The binder covers a mostly β-stranded face of YabP, a sporulation protein from an unclassified Clostridium. Hydrophobic side chains lie among aspartates there, with loops and a short stretch of helix at the margins. The binder is an antibody Fv.

The target: MVEERKQNNINVMQNVVLENREKLNVTGINDILSFDDQVVILSTDLGMLTIKGSELKINKLNIDESEVKIEGNISNIGYSQDTEEKKGENIFSKIFR

The starting design: VH: EVQLVQSGPELKKPGASVKVSCKASGYTSTLKFVNWVRQAPGQGLEWMGWIYGEIDRTTYADDFKGRFVFSLDTSVSTAYLQISSLKAEDTAVYYCERVETGYNWGQGTLVTVSS VL: DIQVTQSPSSLSASVGDRVTITCITSTDIISVVNWYQQKPGKVPKLLISGNSNLQPGVPSRFSGSGSGTDFTLTISSLQPEDVATYYCLQRYGTLYTFGQGTKVEIK

Modelled complex:
């Protein structure tokens, strides 16, 4: 099987844990691209991750452990989407049929 | 392997405008977060700002508020830098940097402003 | 008022030497630093993101460390192909600032 597989790497798994829409812990990040009290933008291996809310602040940043803790009133957590990739339920309709 | 291909060099007179393009190609990846960076001849790198199309947000460094405008057309994976009322001190190479799961630089666009 | 001080502005070292470049900000706010390499006549290249995250294809002799206001790029054993100008890019909130650059040469 070819180079399409990345699951055999021992990378930190990405977890997104939200408590009461007030405390957010994200692991598996590569970079924090921007933050203010309304938006936090993260780069991750699984895509760009955008956190929206109010009174947002970063309580703990441990980039060496690929981790960030955000507190505030969290209204949205979203990955960037590739429009072509979201047709993916039919990737398997897959050319062999 | 995403490539960023920028538009070719420009020679302009003071007071003119220029629009630099930065297109992602190679496969169907989108272009969402883009930094713009300037390097005047013989000088260091200077961050101009970024644009993030996911939330229609643009940030400019203080020295680049006004005459410099970023835009992003995600349908054709192209970012643009427009500079109006060009001055001689705008002579520089202008780079785009794409940020997504990785980081890619365009090859740079030399803009020369001369009488 | 955010200022980024990168030091030294230039250095000359022998092949195999350990080279250290520092990037210091004037703020005590959470900062994230990227490190870039620009070889003569070439476009800049990202080496380290997020203070210490080594980019794919970058030799392991490069490493980044630091937190708060003090950040360091280290080349553990300088090689001839490492001749370049190195820049830190500090990020603070929504704004970024490049250091002035460090020109690295071989003796």
């Amino acid at each position: 099987m070819v180079e399409e597989r990345k699951q055999n790497n021992i990378n930190v798994m990405q977890n997104v844990v939200l408590e009461n829409r007030e405390k957010l812990n994200v692991t598996g990040i590569n970079d924090i691209l921007s933050f203010d009290d309304q938006v936090v933008i993260l780069s991750t291996d699984l895509g760009m991750l955008t956190i929206k809310g109010s009174e947002l602040k970063i309580n703990k940043l441990n980039i060496d452990e690929s981790e960030v803790k955000i507190e505030g009133n969290i209204s949205n957590i979203g990955y960037s989407q590739d429009t072509e990739e979201k047709k993916g339920e039919n990737i398997f309709s897959k050319i062999f049929r | 392997e995403v490539q960023l291909v920028q538009s070719g060099p420009e020679l302009k007179k003071p007071g003119a405008s220029v629009k630099v393009s930065c297109k992602a190609s190679g496969y169907t990846s989108t272009l969402k977060f883009v930094n713009w960076v300037r390097q005047a001849p013989g000088q260091g790198l200077e961050w101009m700002g970024w644009i993030y199309g996911e939330i229609d947000r643009t940030t400019y460094a203080d020295d680049f508020k006004g005459r410099f405008v970023f835009s992003l057309d995600t349908s054709v994976s192209t970012a643009y830098l427009q500079i109006s009322s060009l001055k001689a001190e705008d002579t520089a190479v202008y780079y785009c940097e794409r940020v997504e799961t990785g980081y890619n630089w365009g090859q740079g666009t030399l803009v020369t402003v001369s009488s | 008022d955010i200022q980024v001080t990168q030091s030294p502005s230039s250095l000359s070292a022998s092949v195999g030497d350990r080279v250290t470049i520092t990037c210091i900000t004037s703020t005590d706010i959470i900062s994230v630093v990227n490190w870039y390499q620009q070889k003569p006549g070439k476009v800049p290249k990202l080496l380290i993101s997020g203070n210490s995250n080594l980019q794919p294809g970058v030799p392991s002799r490069f490493s980044g460390s630091g937190s708060g206001t003090d950040f360091t790029l280290t080349i553990s054993s300088l090689q001839p192909e490492d001749v370049a100008t190195y820049y830190c890019l500090q990020r603070y909130g929504t704004l970024y600032t490049f250091g002035q650059g460090t020109k690295v040469e071989i003796k």

Nothing here is measured: structures and outcomes alike are computed predictions. Numbering runs sequentially along each chain, not by an antibody scheme. Binder residues are labelled heavy or light, and all others are the target's. Each mutant is compared with the running best, initially the starting design.

## Mutant 1: Two light glycines

We begin with heavy T101->S / light G50->H / light G93->L. The threonine rests against D45, light G50 grazes D31 and I63, and light G93 pairs backbones with F35.

Predicted binding is sharply reduced, and the complex has no reliable arrangement. Bulk at the glycines may crowd the interface, but we cannot tell which swap is responsible.

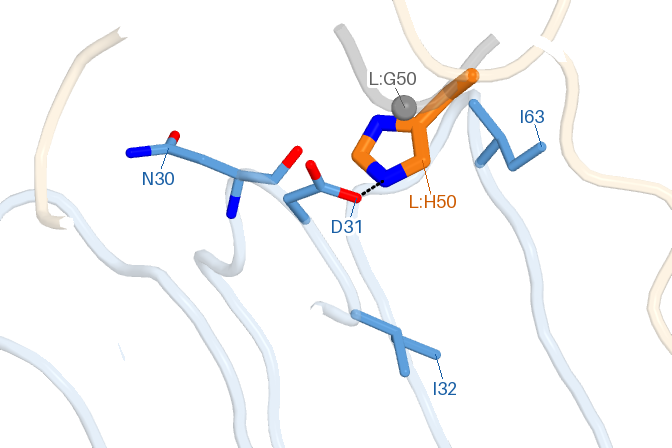
Light G50->H near target N30, D31, I32 and I63, with the old side chain gray, the new one orange and the target blue. Throughout, dashed lines are the polar contacts of just the one model drawn; the text counts only contacts that most of the models share.

## Mutant 2: Hydrophobic swaps in the light chain

Next is light V32->L / light R91->F / light Y96->I. The valine brushes D31 and L61. In CDR-L3, the arginine forms a salt bridge with D31 and hydrogen-bonds to the I32 backbone, while the tyrosine bonds to the L33 backbone.

Predicted affinity is lower. The binder shifts, light L32 meets I32, F35 and L61, light F91 meets F35, and light I96 loses touch. The added packing apparently cannot replace the polar bonds.

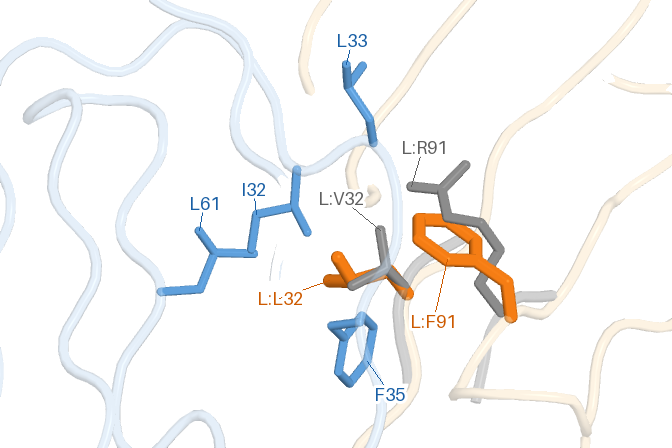
Light R91->F / light V32->L near target I32, L33, F35 and L61, with the old binder overlaid on the new pose.

## Mutant 3: The hydrophobic patch

Consider heavy T30->V / heavy F33->Y / heavy V99->L. The threonine skims D82, the phenylalanine lies against L33 and M48, and the valine against L33.

The modelled interaction gets weaker. Heavy V30 reaches D82 and T83, and heavy Y33 adds I41, but heavy L99 hardly meets L33 and heavy E100 loses its backbone bond to S43. Larger residues may fit this patch less snugly.

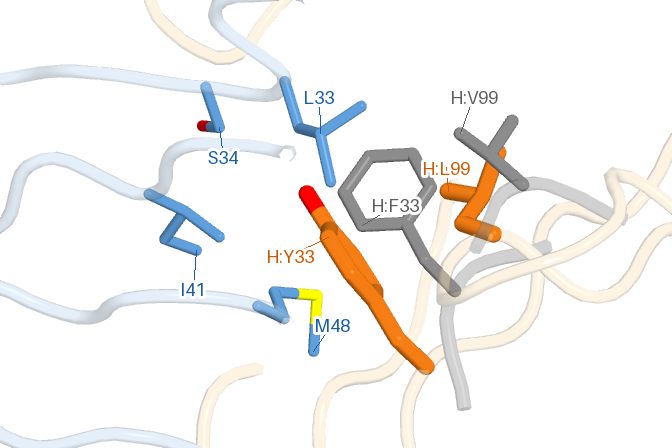
Heavy F33->Y / heavy V99->L near target L33, S34, I41 and M48.

## Mutant 4: Exchanging tryptophans

Now take heavy W50->L / heavy E100->Q / light R91->W. The original residues cover S34, bond to S43 through the backbone, and bridge to D31, respectively.

This is expected to hurt badly. In a shifted pose, heavy L50 scarcely reaches S34 and heavy Q100 bonds to the D82 backbone. Light W91 spreads across I32 to F35, but its ring cannot balance D31's charge, a plausible part of the cost.

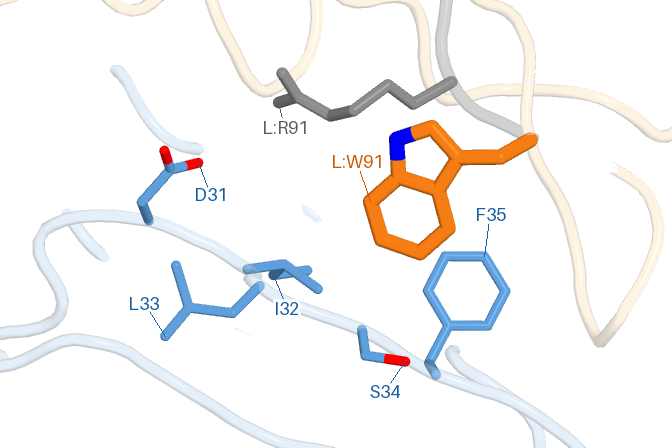
Light R91->W beside target D31, I32, L33, S34 and F35.

## Mutant 5: Both CDR3 loops

Heavy E100->L / light R91->S / light T94->L changes the partners of S43 and D31 again, along with a threonine resting on D36.

Predicted affinity is much lower. The binder moves, heavy L100 and light S91 find no lasting partner, and light L94 meets F35. The heavy chain also loses contacts at S80 and Q81. Giving up the salt bridge probably contributes.

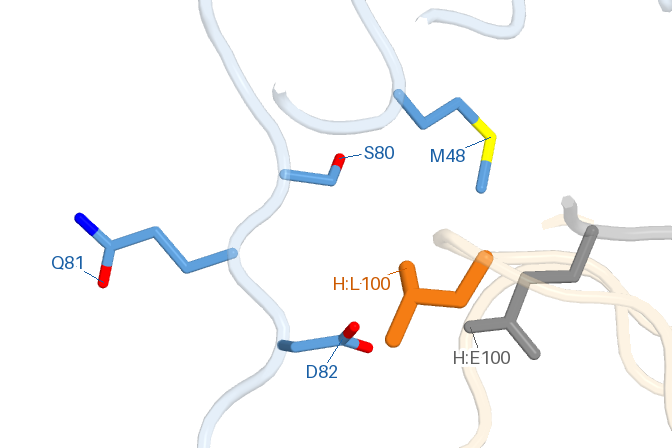
Heavy E100->L near target M48, S80, Q81 and D82.

## Mutant 6: Adjusting small residues

In heavy T101->I / light S49->G / light G93->A, the threonine starts against D45, the framework serine just reaches D31, and the glycine bonds to F35.

Predicted binding is reduced. Light A93 keeps the backbone bond and adds packing on F35, but heavy I101 only skims its surroundings and light G49 loses contact. Those looser contacts may outweigh the gain.

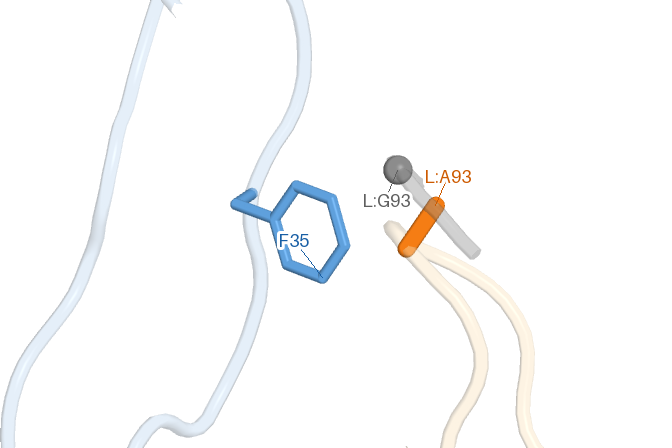
Light G93->A beside target F35.

## Mutant 7: A tyrosine and two loop backbones

We turn to heavy Y52->N / heavy E100->G / light T94->P. This CDR-H2 tyrosine covers I41 and M48 and hydrogen-bonds to T50. The other two residues contact S43 and D36.

The modelled interaction gets far weaker, with no dependable pose. Losing the ring could uncover the hydrophobic patch, while glycine and proline could reshape the loops.

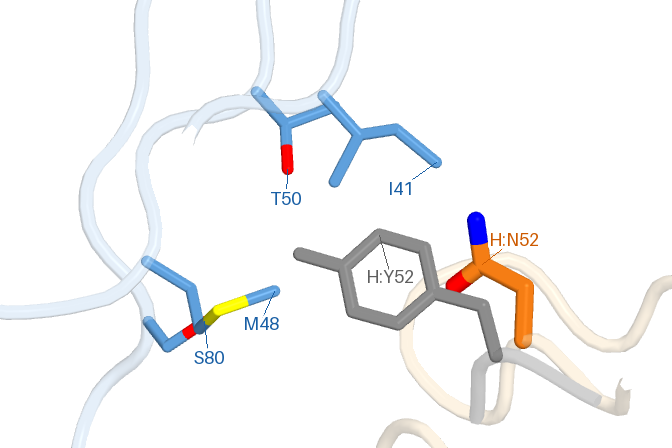
Heavy Y52->N overlaid on the earlier pose, near target I41, M48, T50 and S80.

## Mutant 8: Hydroxyls and an amide

Here is heavy Y52->F / heavy Y103->F / light N34->D. The tyrosines hydrogen-bond to T50 and D31, respectively, and the asparagine sits at the edge of D31.

These swaps are expected to hurt. Heavy F52 still covers I41 and M48, but both hydroxyl bonds disappear, and light D34 puts negative charge beside D31. Lost bonds and repulsion could each contribute.

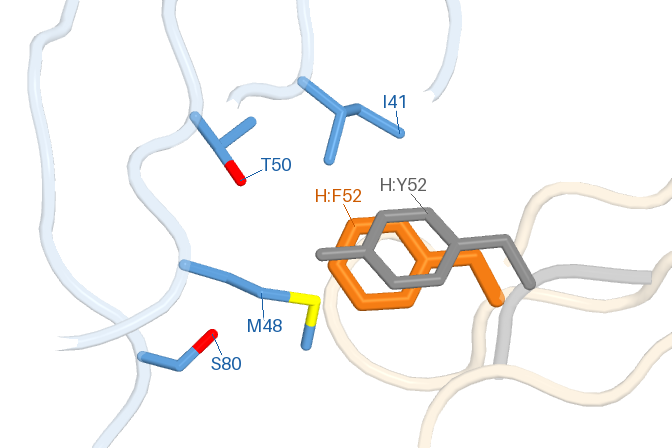
Heavy Y52->F near target I41, M48, T50 and S80.

## Mutant 9: Along the sheet

Heavy F33->K / heavy I55->Y / light N34->H replaces the phenylalanine over L33 and M48, an isoleucine against V39, and the asparagine near D31.

Predicted binding drops steeply, and the model cannot place the binder with confidence. A charge on the hydrophobic patch is one suspect, and crowding by the new rings is another.

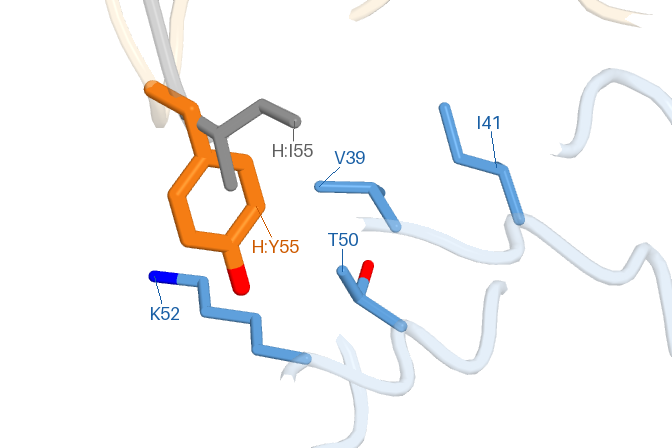
Heavy I55->Y overlaid on the earlier pose, near target V39, I41, T50 and K52.

## Mutant 10: Three lysines

Next comes heavy E100->K / heavy T101->K / light R91->K. The outgoing residues bond to S43, rest on D45, and hold D31 and the I32 backbone, respectively.

Predicted affinity is higher, and this becomes the running best. Heavy K100 keeps the backbone bond and reaches D82, heavy K101 lies against L46 and G47, and light K91 preserves the arginine's bonds. Light N34 now bonds to D31 too. Extra positive charge plausibly suits this acidic surface, though no swap is isolated.

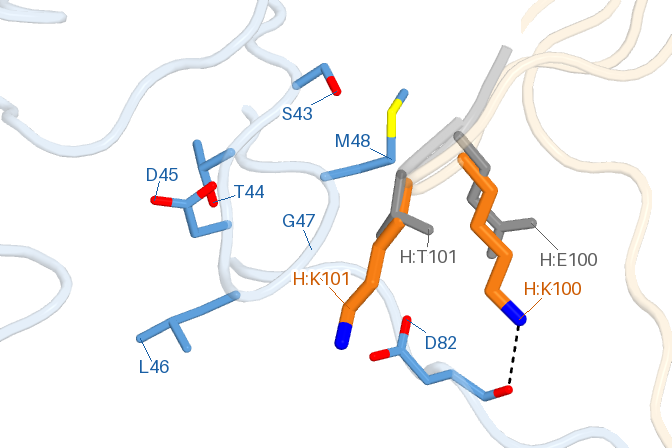
Heavy T101->K / heavy E100->K near target S43 through M48 and D82.

## Mutant 11: CDR-H1 and CDR-L2

With the lysines carried forward, we try heavy S29->D / heavy F33->L / light S52->K. The heavy serine grazes E84, the light serine grazes I63 and D64, and the phenylalanine covers L33 and M48.

Predicted binding is essentially unchanged, so the running best stays. Heavy D29 bonds to T83 and light K52 settles against I63 and D64, while heavy L33 hardly touches the target. Peripheral gains may offset central losses.

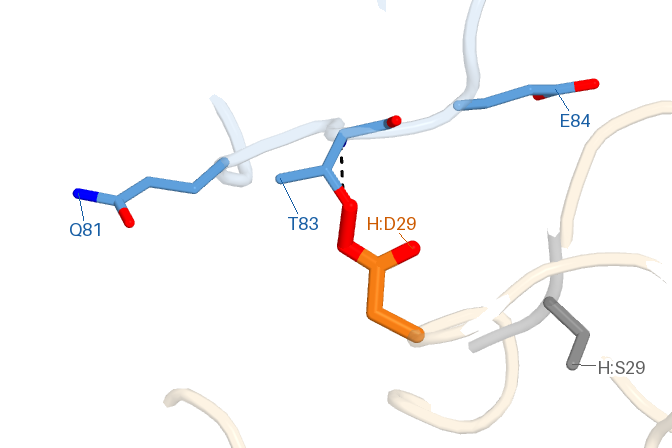
Heavy S29->D near target Q81, T83 and E84, with the old binder overlaid on the new pose.

## Mutant 12: Around target S80

Now consider heavy K32->N / heavy G53->A / heavy E54->D. The lysine touches S80 and bonds to the Q81 backbone, the glutamate bonds to S80, and the glycine has no regular partner.

The modelled interaction gets stronger, so all three swaps join the running best. Heavy N32 now bonds to S80, heavy D54 rests against it, and heavy A53 stays out of contact. Farther away, the light G50 backbone gains a bond to D31. Shorter polar side chains may seat the binder better.

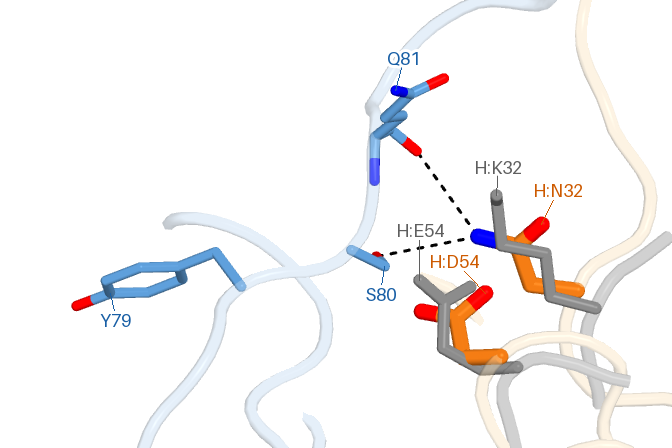
Heavy E54->D / heavy K32->N near target Y79, S80 and Q81.

## Mutant 13: Resizing the aromatics

Heavy F33->L / heavy Y52->W / light G93->R alters both rings over I41 and M48, plus the glycine paired with F35.

Predicted affinity is far lower. The pose shifts, heavy L33 loses contact, and heavy W52 keeps I41 but loses M48 and T50. Light R93 retains the backbone bond. Because heavy F33->L was tolerated earlier, suspicion falls on the other swaps or their combination.

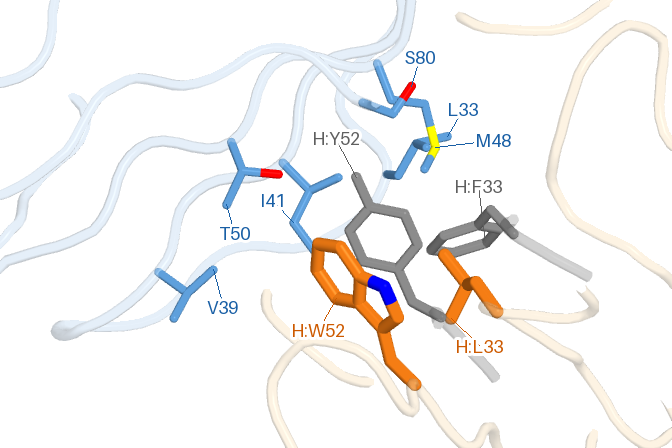
Heavy Y52->W / heavy F33->L near target L33, V39, I41, M48, T50 and S80.

## Mutant 14: Basic residues in the light chain

Take light S49->R / light K91->R / light Y96->K. The serine now bonds to the N30 backbone and touches D31, the lysine bridges to D31, and the tyrosine both covers L33 and bonds to its backbone.

The modelled interaction gets weaker. Light R91 keeps the salt bridge, but light R49 merely rests on N30 and light K96 hardly reaches L33. Added charge seems a poor substitute for well-placed hydrogen bonds.

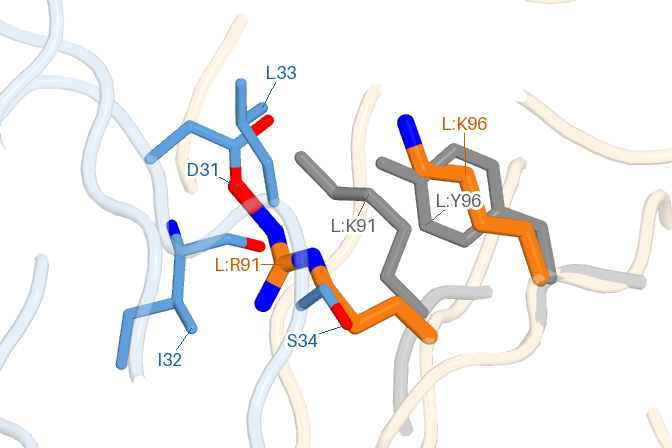
Light K91->R / light Y96->K near target D31, I32, L33 and S34, with the old binder overlaid on the new pose.

## Mutant 15: A leucine and two serines

In heavy T28->L / light G50->S / light N51->S, the threonine starts out brushing E84, the glycine bonding to D31, and the asparagine brushing I63.

Predicted affinity hardly moves, and the swaps are not kept. Light S50 bonds to D31 and the I32 backbone, light S51 loses touch, and heavy L28 stays peripheral. Light V32 loses its packing on I32, perhaps cancelling any gain.

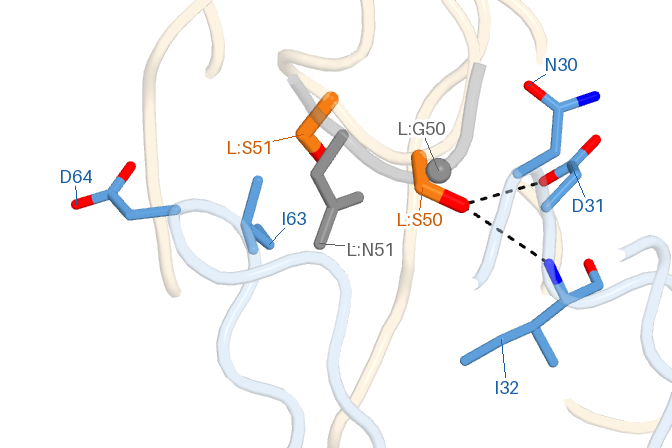
Light G50->S / light N51->S near target N30, D31, I32, I63 and D64.

## Mutant 16: Rearranging charges

We move to heavy K100->E / light S52->K / light Y92->H. The lysine's backbone bonds to S43, while the serine and tyrosine only skim D64 and F35.

Predicted binding is about the same, leaving the running best in place. Heavy E100 just grazes M48, light H92 loses contact, and light K52 meets I63 and D64. Either heavy K100 matters little, or the new lysine compensates.

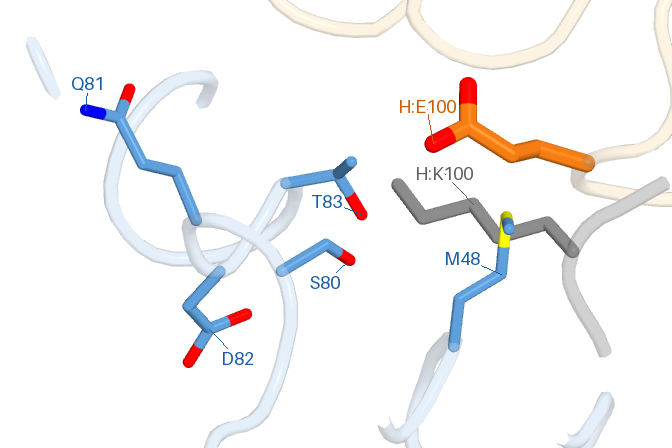
Heavy K100->E near target M48 and S80 through T83.

## Mutant 17: Histidines at the rim

Heavy T30->H / light S31->V / light S52->H replaces residues in faint contact with T83, F35 and D64, respectively.

The modelled interaction holds roughly steady, and the running best stands. Heavy H30 bonds to the Q81 backbone, light H52 bonds to D64 and the I63 backbone, and light V31 loses touch. Losses at I41, S43 and S80 may balance the new bonds.

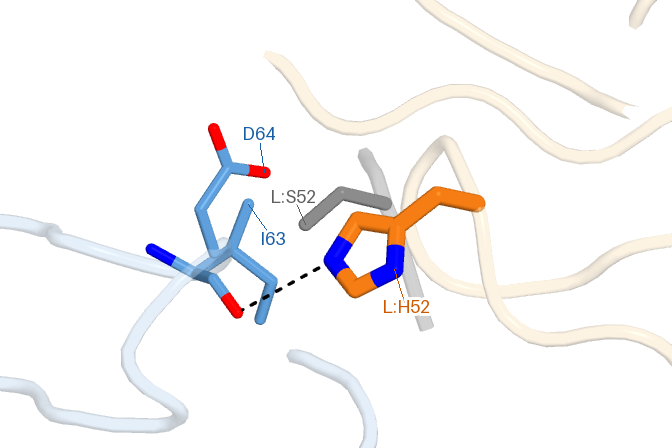
Light S52->H beside target I63 and D64.

## What this target wants

The overall best is mutant 12, whose predicted affinity is much higher than the starting design's, with a confidently modelled interface. It carries heavy K32->N / heavy G53->A / heavy E54->D / heavy E100->K / heavy T101->K / light R91->K.

Its sequence: VH: EVQLVQSGPELKKPGASVKVSCKASGYTSTLNFVNWVRQAPGQGLEWMGWIYADIDRTTYADDFKGRFVFSLDTSVSTAYLQISSLKAEDTAVYYCERVKKGYNWGQGTLVTVSS VL: DIQVTQSPSSLSASVGDRVTITCITSTDIISVVNWYQQKPGKVPKLLISGNSNLQPGVPSRFSGSGSGTDFTLTISSLQPEDVATYYCLQKYGTLYTFGQGTKVEIK

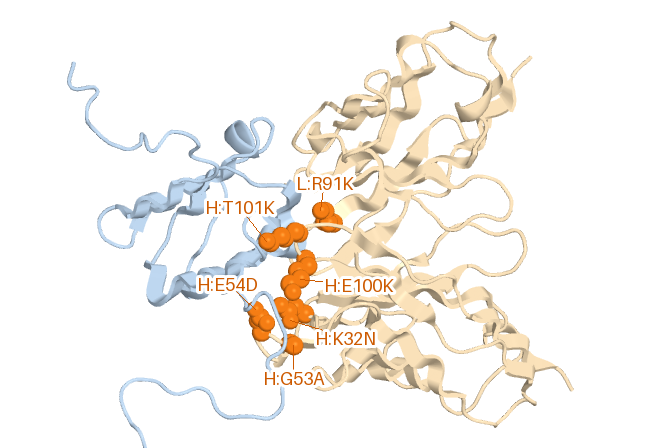
The final complex, with the target pale blue, the binder pale orange and side chains changed from the start as orange spheres.

The swaps came in groups, so preferences at single positions are inferences. The predictions favor a lysine or arginine at light 91 facing D31, supported by hydrogen bonds from heavy Y103 and light N34. They favor pairing with the exposed strand backbone, through light Y96 at L33 and light G93 at F35.

Across the sheet, they favor aromatic cover, with heavy F33 and heavy Y52 over I41 and M48, the tyrosine bonding to T50, and heavy W50 over S34. Heavy R57 pairs with D36, though it was never varied. Short polar residues at heavy 32 and 54 appear to suit S80, and lysines appear to suit CDR-H3, with less support at heavy 100.

The predictions argue against removing the positive charge at light 91, placing an acid beside D31, or trading polar bonds for hydrophobic bulk. Extra contacts at the rim bring no clear predicted gain when others are lost along the way.